The target is a putative bacterial pterin-4-alpha-carbinolamine dehydratase. Its site is a largely hydrophobic helical face, bordered by a strand and loops.

Target sequence: MQLTEEQINELLRGHPDWARNGDGIERTFEFGSFVAAFGFMSSVALISENLFHHPEWRNVYGTVQIRITDHDAGGISTNDLAWIERVDALL

The starting design is an 86-residue minibinder: MSKEVTMNVHFGNGETYRFEGEPEDVVEEGFSHILIEFAAGNFEWSLSVEMDDEEFDEFEKLAREFVEKKAPEIEALGKALKEKLR

The predicted pose of the binder on its target:
């Protein structure tokens, strides 16, 4: 279900490397190599399929830019929180 | 005994590639194809899979092992892409 503004603030407080932009949450990841970036993206792709919740992303060499939102909920939701927690656990 | 699983790779250019078979083969073929598409400049991609929860856990482990096994080839690709994108 879509999060309230207070819940979104709590989410961001608990996950300080992520930043809100509109009705989505974004983070840019920097890796020292393409191997590291590719491995990370591979794990994220599998997590996303497991949760059936997929980001918008872009990769150039060691840089991975990600945005996640819940289009079905019309904004940031509990699905985004679950996704972020799984992705942060990779790091 | 291994079960047959399916992974579809979806690219931002609209192309979808289907990989079907034993988990080890699907990981190797599917992620190798993603690397081929990276070489062609197709960096926007996602997956869809057809397997049960237990098979998915094993599949994820195999995907990580693929990256470790293929690190030299992946590094070589990354260097070539870095030069191309310079």
């Amino acid at each position: 279900m879509q999060l309230t503004e207070e819940q979104i603030n709590e989410l961001l407080r608990g996950h300080p490397d992520w930043a809100r932009n509109g009705d989505g949450i974004e983070r840019t990841f920097e890796f020292g190599s393409f191997v590291a970036a590719f491995g990370f993206m591979s794990s994220v792709a599998l997590i996303s399929e497991n949760l059936f919740h997929h980001p918008e992303w872009r990769n150039v060499y060691g840089t991975v830019q990600i945005r996640i939102t819940d289009h079905d909920a019309g904004g940031i939701s509990t699905n985004d929180l679950a996704w972020i927690e799984r992705v942060d656990a990779l790091l | 005994m291994s079960k047959e699983v399916t992974m579809n790779v979806h690219f931002g250019n609209g192309e979808t590639y289907r990989f079907e078979g034993e988990p080890e083969d699907v990981v190797e073929e599917g992620f190798s194809h993603i690397l081929i598409e990276f070489a062609a400049g197709n960096f926007e991609w996602s997956l869809s899979v057809e397997m049960d929860d237990e098979e998915f856990d094993e599949f994820e482990k195999l995907a990580r092992e693929f990256v470790e096994k293929k690190a030299p080839e992946i590094e070589a690709l990354g260097k070539a892409l870095k030069e191309k994108l310079r």

The binder's first helix lies against target F34, F38 and S42, its third strand runs from target W57 to E49, and its second helix stretches from target N50 and L46 to V35 and Y61. Each mutant is made from the running best, initially the starting design, and compared with it. All structures and outcomes here are computed predictions, untested by experiment.

## Mutant 1: L35M

The L35M variant probably binds the target far worse. Binder L35, in the first helix, rests against target F38, whereas the methionine version cannot be placed reliably on the target. Branched leucine may fit this ring better than a more flexible chain does.

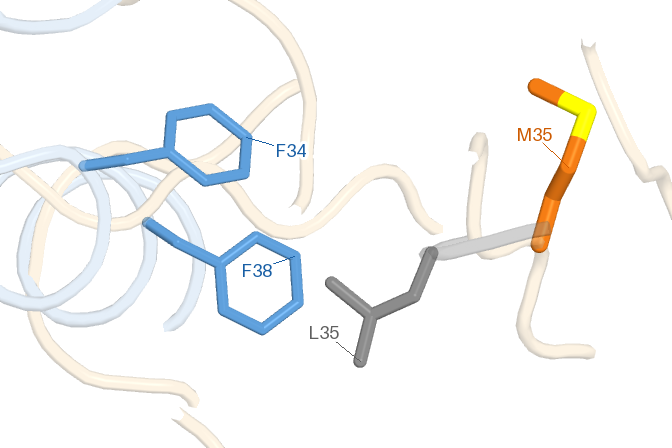
Binder L35M near target F34 and F38, overlaid on the earlier pose, with the old side chain gray, the new one orange and target residues blue. These views use one predicted model apiece and draw its polar contacts as dashes; a bond that most other predictions lack is treated as absent in the text.

## Mutant 2: I74K

Of the running best and the I74K variant, the running best is by far the better predicted binder. Binder I74, in the second helix, nestles among target F34, V35 and F38. With lysine, no convincing complex forms, plausibly because burying a charge in this hydrophobic patch is costly.

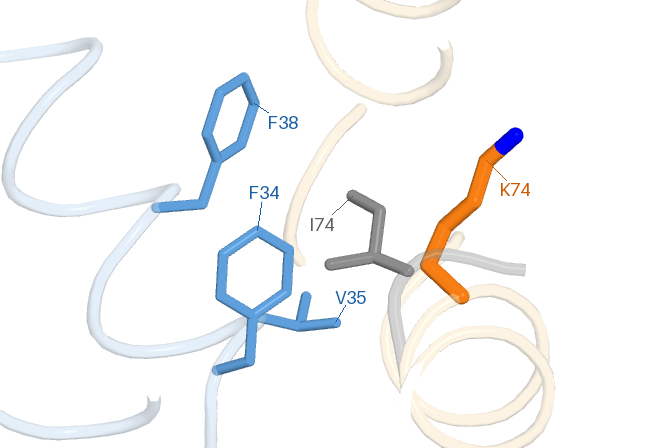
Binder I74K with target F34, V35 and F38.

## Mutant 3: A71L

A71L is expected to weaken the complex greatly. Binder A71 meets target V35 from the second helix, and leucine leaves the binding mode uncertain. There may be room here for little more than a methyl group.

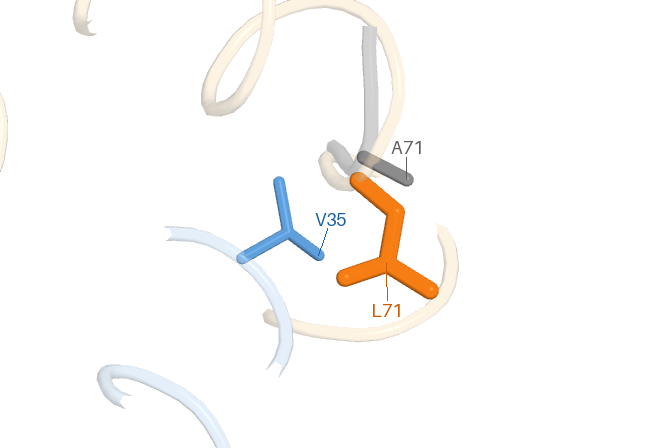
Binder A71L beside target V35.

## Mutant 4: F31I

Against the running best, F31I is computed to be far worse. Binder F31, in the first helix, covers target F38 and S42, but the mutant has no dependable placement. Isoleucine is also hydrophobic, so the ring's reach and flat shape may be what counts.

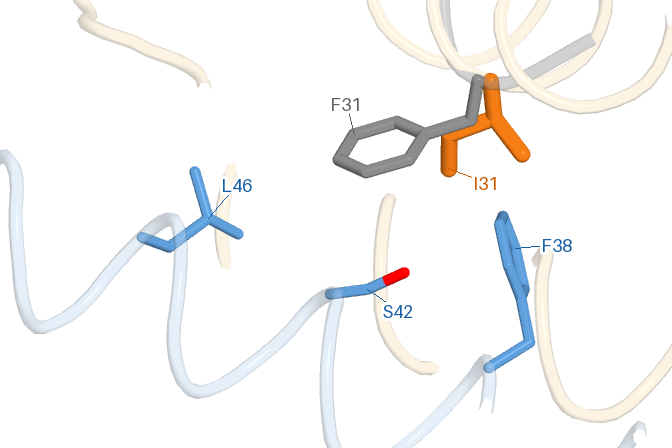
Binder F31I overlaid on the earlier pose, near target F38, S42 and L46.

## Mutant 5: E44K

For E44K, predicted binding is much lower. Binder E44 sits in a loop and only grazes target W57, yet reversing its charge leaves the complex poorly defined. That faint contact does not explain so large a loss.

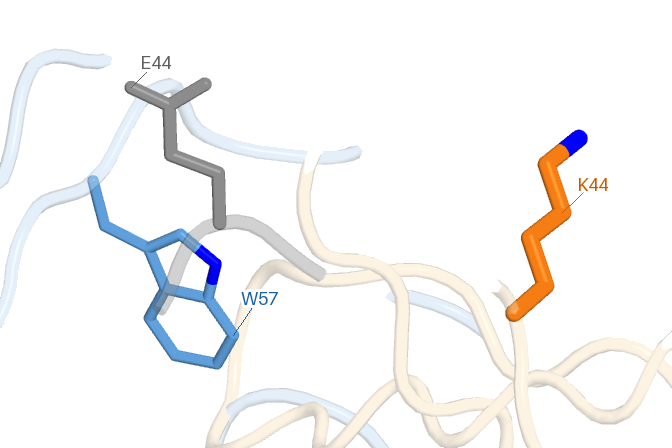
Binder E44K overlaid on the earlier pose, beside target W57.

## Mutant 6: F38L and F56V

The variant with F38L and F56V probably binds far worse. Binder F38, in the first helix, contacts target F34 and F38, while binder F56, in the second, contacts target L46 and N50. With both rings replaced by smaller groups, no clear arrangement emerges. Lost packing at either position could be responsible.

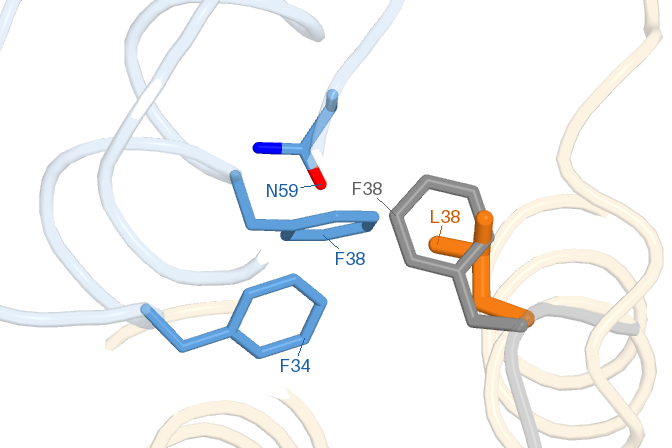
Binder F38L overlaid on the earlier pose, near target F34, F38 and N59.

## Mutant 7: S48M

Between the running best and the S48M variant, the prediction strongly favors the running best. Binder S48, in the third strand, just brushes target E49, and the methionine version has no settled position on the target. The contacts offer no clear reason.

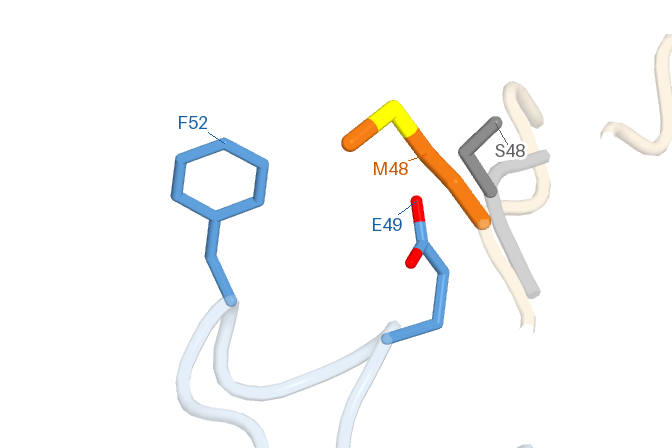
Binder S48M with target E49 and F52.

## Mutant 8: F38M

F38M is expected to strengthen the complex. Binder M38 keeps the old ring's contacts with target F34 and F38, and binder E75 gains one with target S33. A flexible, sulfur-containing chain may settle against these aromatic rings more easily than phenylalanine does. F38M is carried forward in the new running best.

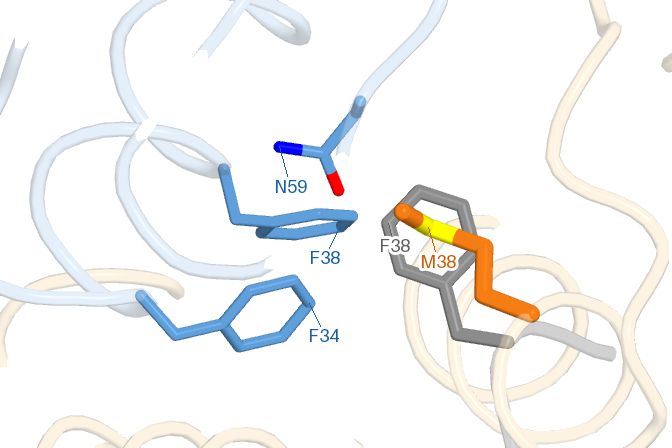
Binder F38M with target F34, F38 and N59.

## Mutant 9: A80K

Compared with the running best, A80K is predicted to be worse. Neither alanine nor lysine at this position in the binder's second helix makes lasting contact with the target, so the contacts leave the decline unexplained.

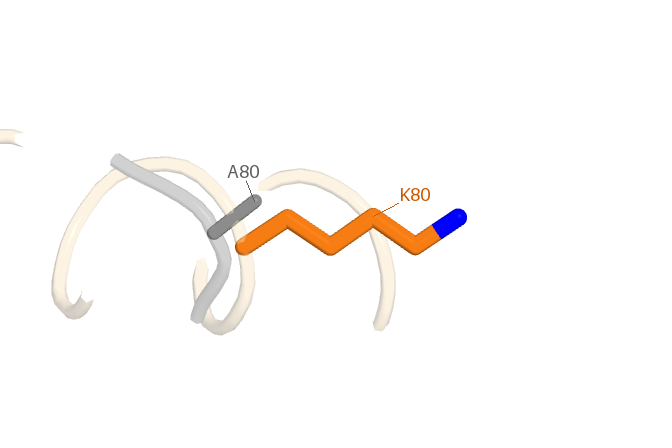
Binder A80K, with no target residue near enough to draw.

## Mutant 10: V67Y

For V67Y, modelled binding is much lower. Binder V67, in the second helix, lies over target F38 and G39, while tyrosine yields no trustworthy complex. Glycine lets a neighboring helix approach closely, and a large ring may push the two apart.

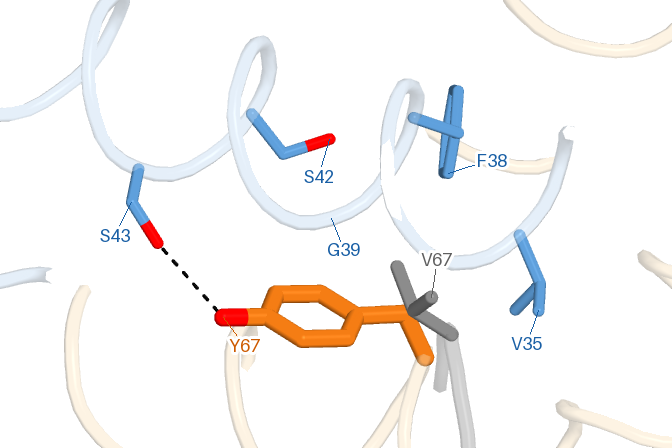
Binder V67Y with target V35, F38, G39, S42 and S43.

## Mutant 11: L47Y

The L47Y variant probably binds far worse. Binder L47 projects from the third strand onto target A45, L46 and E49. With tyrosine, the binder's placement becomes doubtful, perhaps because a long ring with a polar tip cannot fit where leucine does.

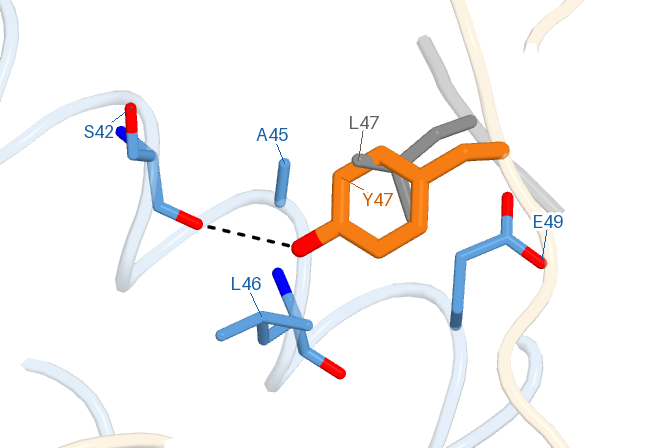
Binder L47Y with target S42, A45, L46 and E49.

## Mutant 12: F56E and V67I

Of the running best and the variant with F56E and V67I, the running best is predicted to bind far better. Binder F56 covers target L46 and N50, and binder V67 meets target F38 and G39; the mutant gives no reliable interface. A charge beside target L46 is a plausible cause, but crowding from isoleucine cannot be excluded.

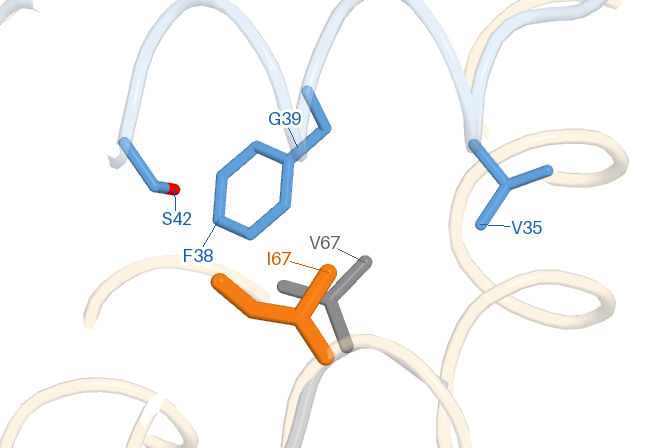
Binder V67I overlaid on the earlier pose, near target V35, F38, G39 and S42.

## Mutant 13: A71L and E75L

Together, A71L and E75L are expected to weaken the complex greatly. In the running best, binder A71 lightly touches target V35. One helical turn along, binder E75 lies against target S33 and hydrogen-bonds to target Y61 and the backbone of target F34 and V35. A leucine side chain cannot make those bonds, and the mutant finds no clear binding mode. However, A71L alone causes a large predicted loss in the starting design, so the share due to E75L is unknown.

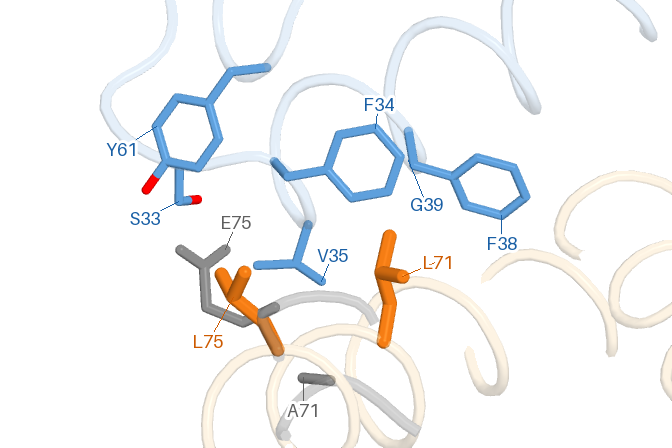
Binder E75L and A71L overlaid on the earlier pose, near target S33, F34, V35 and Y61.

## Mutant 14: A63V

Against the running best, A63V is computed to be better. Binder A63, in the second helix, hardly reaches target L46, whereas valine packs against it, apparently filling a small hydrophobic gap. Binder F56 also gains contact with target I47, while binder V49 loses its packing against target E49. A63V joins F38M in the running best.

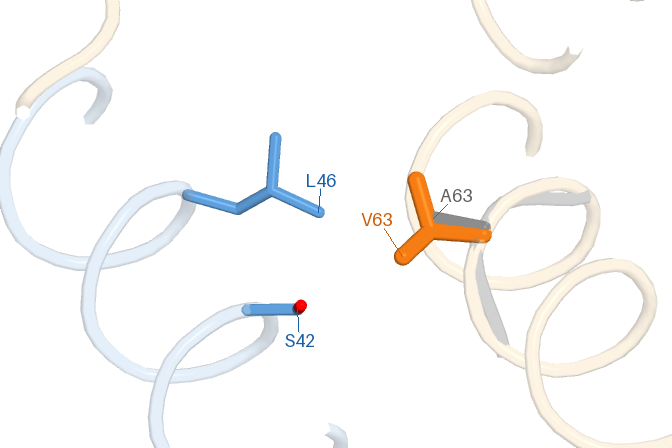
Binder A63V with target S42 and L46.

## Mutant 15: V49L and L81I

For V49L with L81I, predicted binding is higher. In the third strand, binder L49 keeps valine's backbone hydrogen bond to target E49 and adds packing against that residue. In the second helix, binder I81 skims target F34, where L81 has no persistent contact in the running best.

Elsewhere, binder L35 gains packing with target F34 and binder E75 with target V35, while binder F56 loses target I47 and binder L77 loses target F34. Leucine's longer reach at position 49 may help, but neither change is tested alone. Both are carried forward.

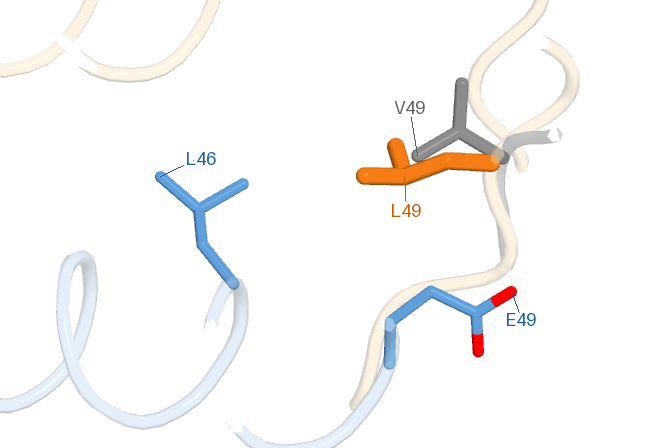
Binder V49L with target L46 and E49.

## Mutant 16: L49W

The L49W variant probably binds far worse. Binder W49 spreads across target L46, E49 and N50, but lacks leucine's backbone hydrogen bond to target E49. The bulky ring may displace the strand, costing more than the wider contact returns.

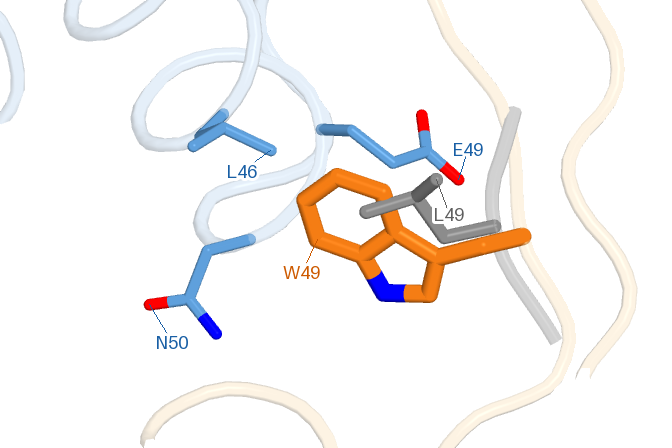
Binder L49W with target L46, E49 and N50.

## Mutant 17: F56L and I74L

Between the running best and the variant with F56L and I74L, the running best is the far better predicted binder. Binder L56 still touches target N50 but no longer reaches target L46. Binder L74 retains isoleucine's contacts with target F34, V35 and F38, yet neighboring binder E75 loses its contact with target S33 and its hydrogen bonds to the backbone of target F34 and V35. Either change could be responsible, even though both preserve hydrophobicity.

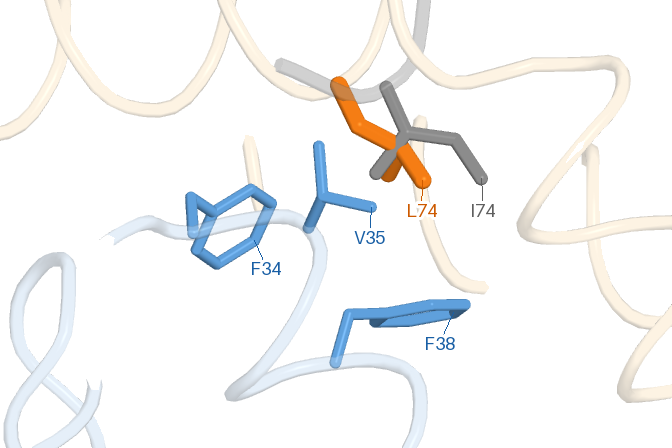
Binder I74L with target F34, V35 and F38.

## The resulting design

The overall best is mutant 15, which carries F38M, V49L, A63V and L81I. It is predicted to bind far better than the starting design, and its interface is modelled with confidence.

Final sequence: MSKEVTMNVHFGNGETYRFEGEPEDVVEEGFSHILIEMAAGNFEWSLSLEMDDEEFDEFEKLVREFVEKKAPEIEALGKAIKEKLR

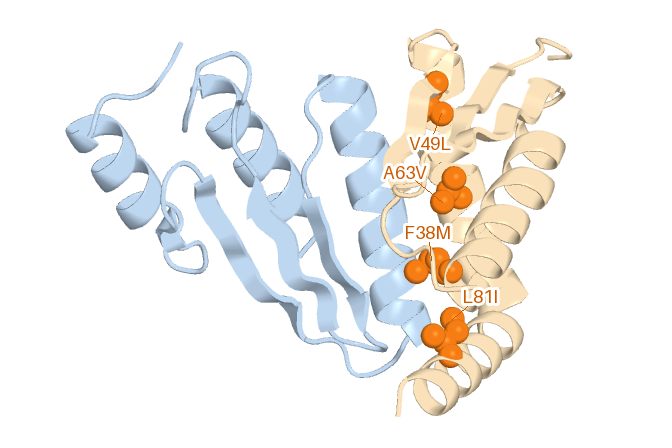
The final complex, with the target pale blue, the binder pale orange and side chains that differ from the start as orange spheres.

## What this target wants

The predictions favor closely fitted hydrophobic side chains over two neighboring patches. Around target F34, V35 and F38, these are binder F31, I34, L35, M38, V67 and I74, with flexible methionine preferred to phenylalanine at binder position 38. Around target L46, they are binder L47, F56, F59 and V63, where the modest step from alanine to valine helps. Binder W45 adds a broad ring against target M41, A45 and W57.

Polar contacts frame this core. The backbones of binder F43 and L49 hydrogen-bond to target W57 and E49, respectively, and binder E75 offers a carboxylate to target Y61 and the backbone of target F34 and V35.

The predictions disfavor large aromatic rings at binder positions 47, 49 and 67, leucine at 71 and lysine at 74. They also warn against assuming that similar side chains are interchangeable, as L35M and F31I show, or that peripheral binder residues such as E44, S48 and A80 are free to change. What they favor is small adjustments of hydrophobic shape that keep the surrounding hydrogen bonds in place.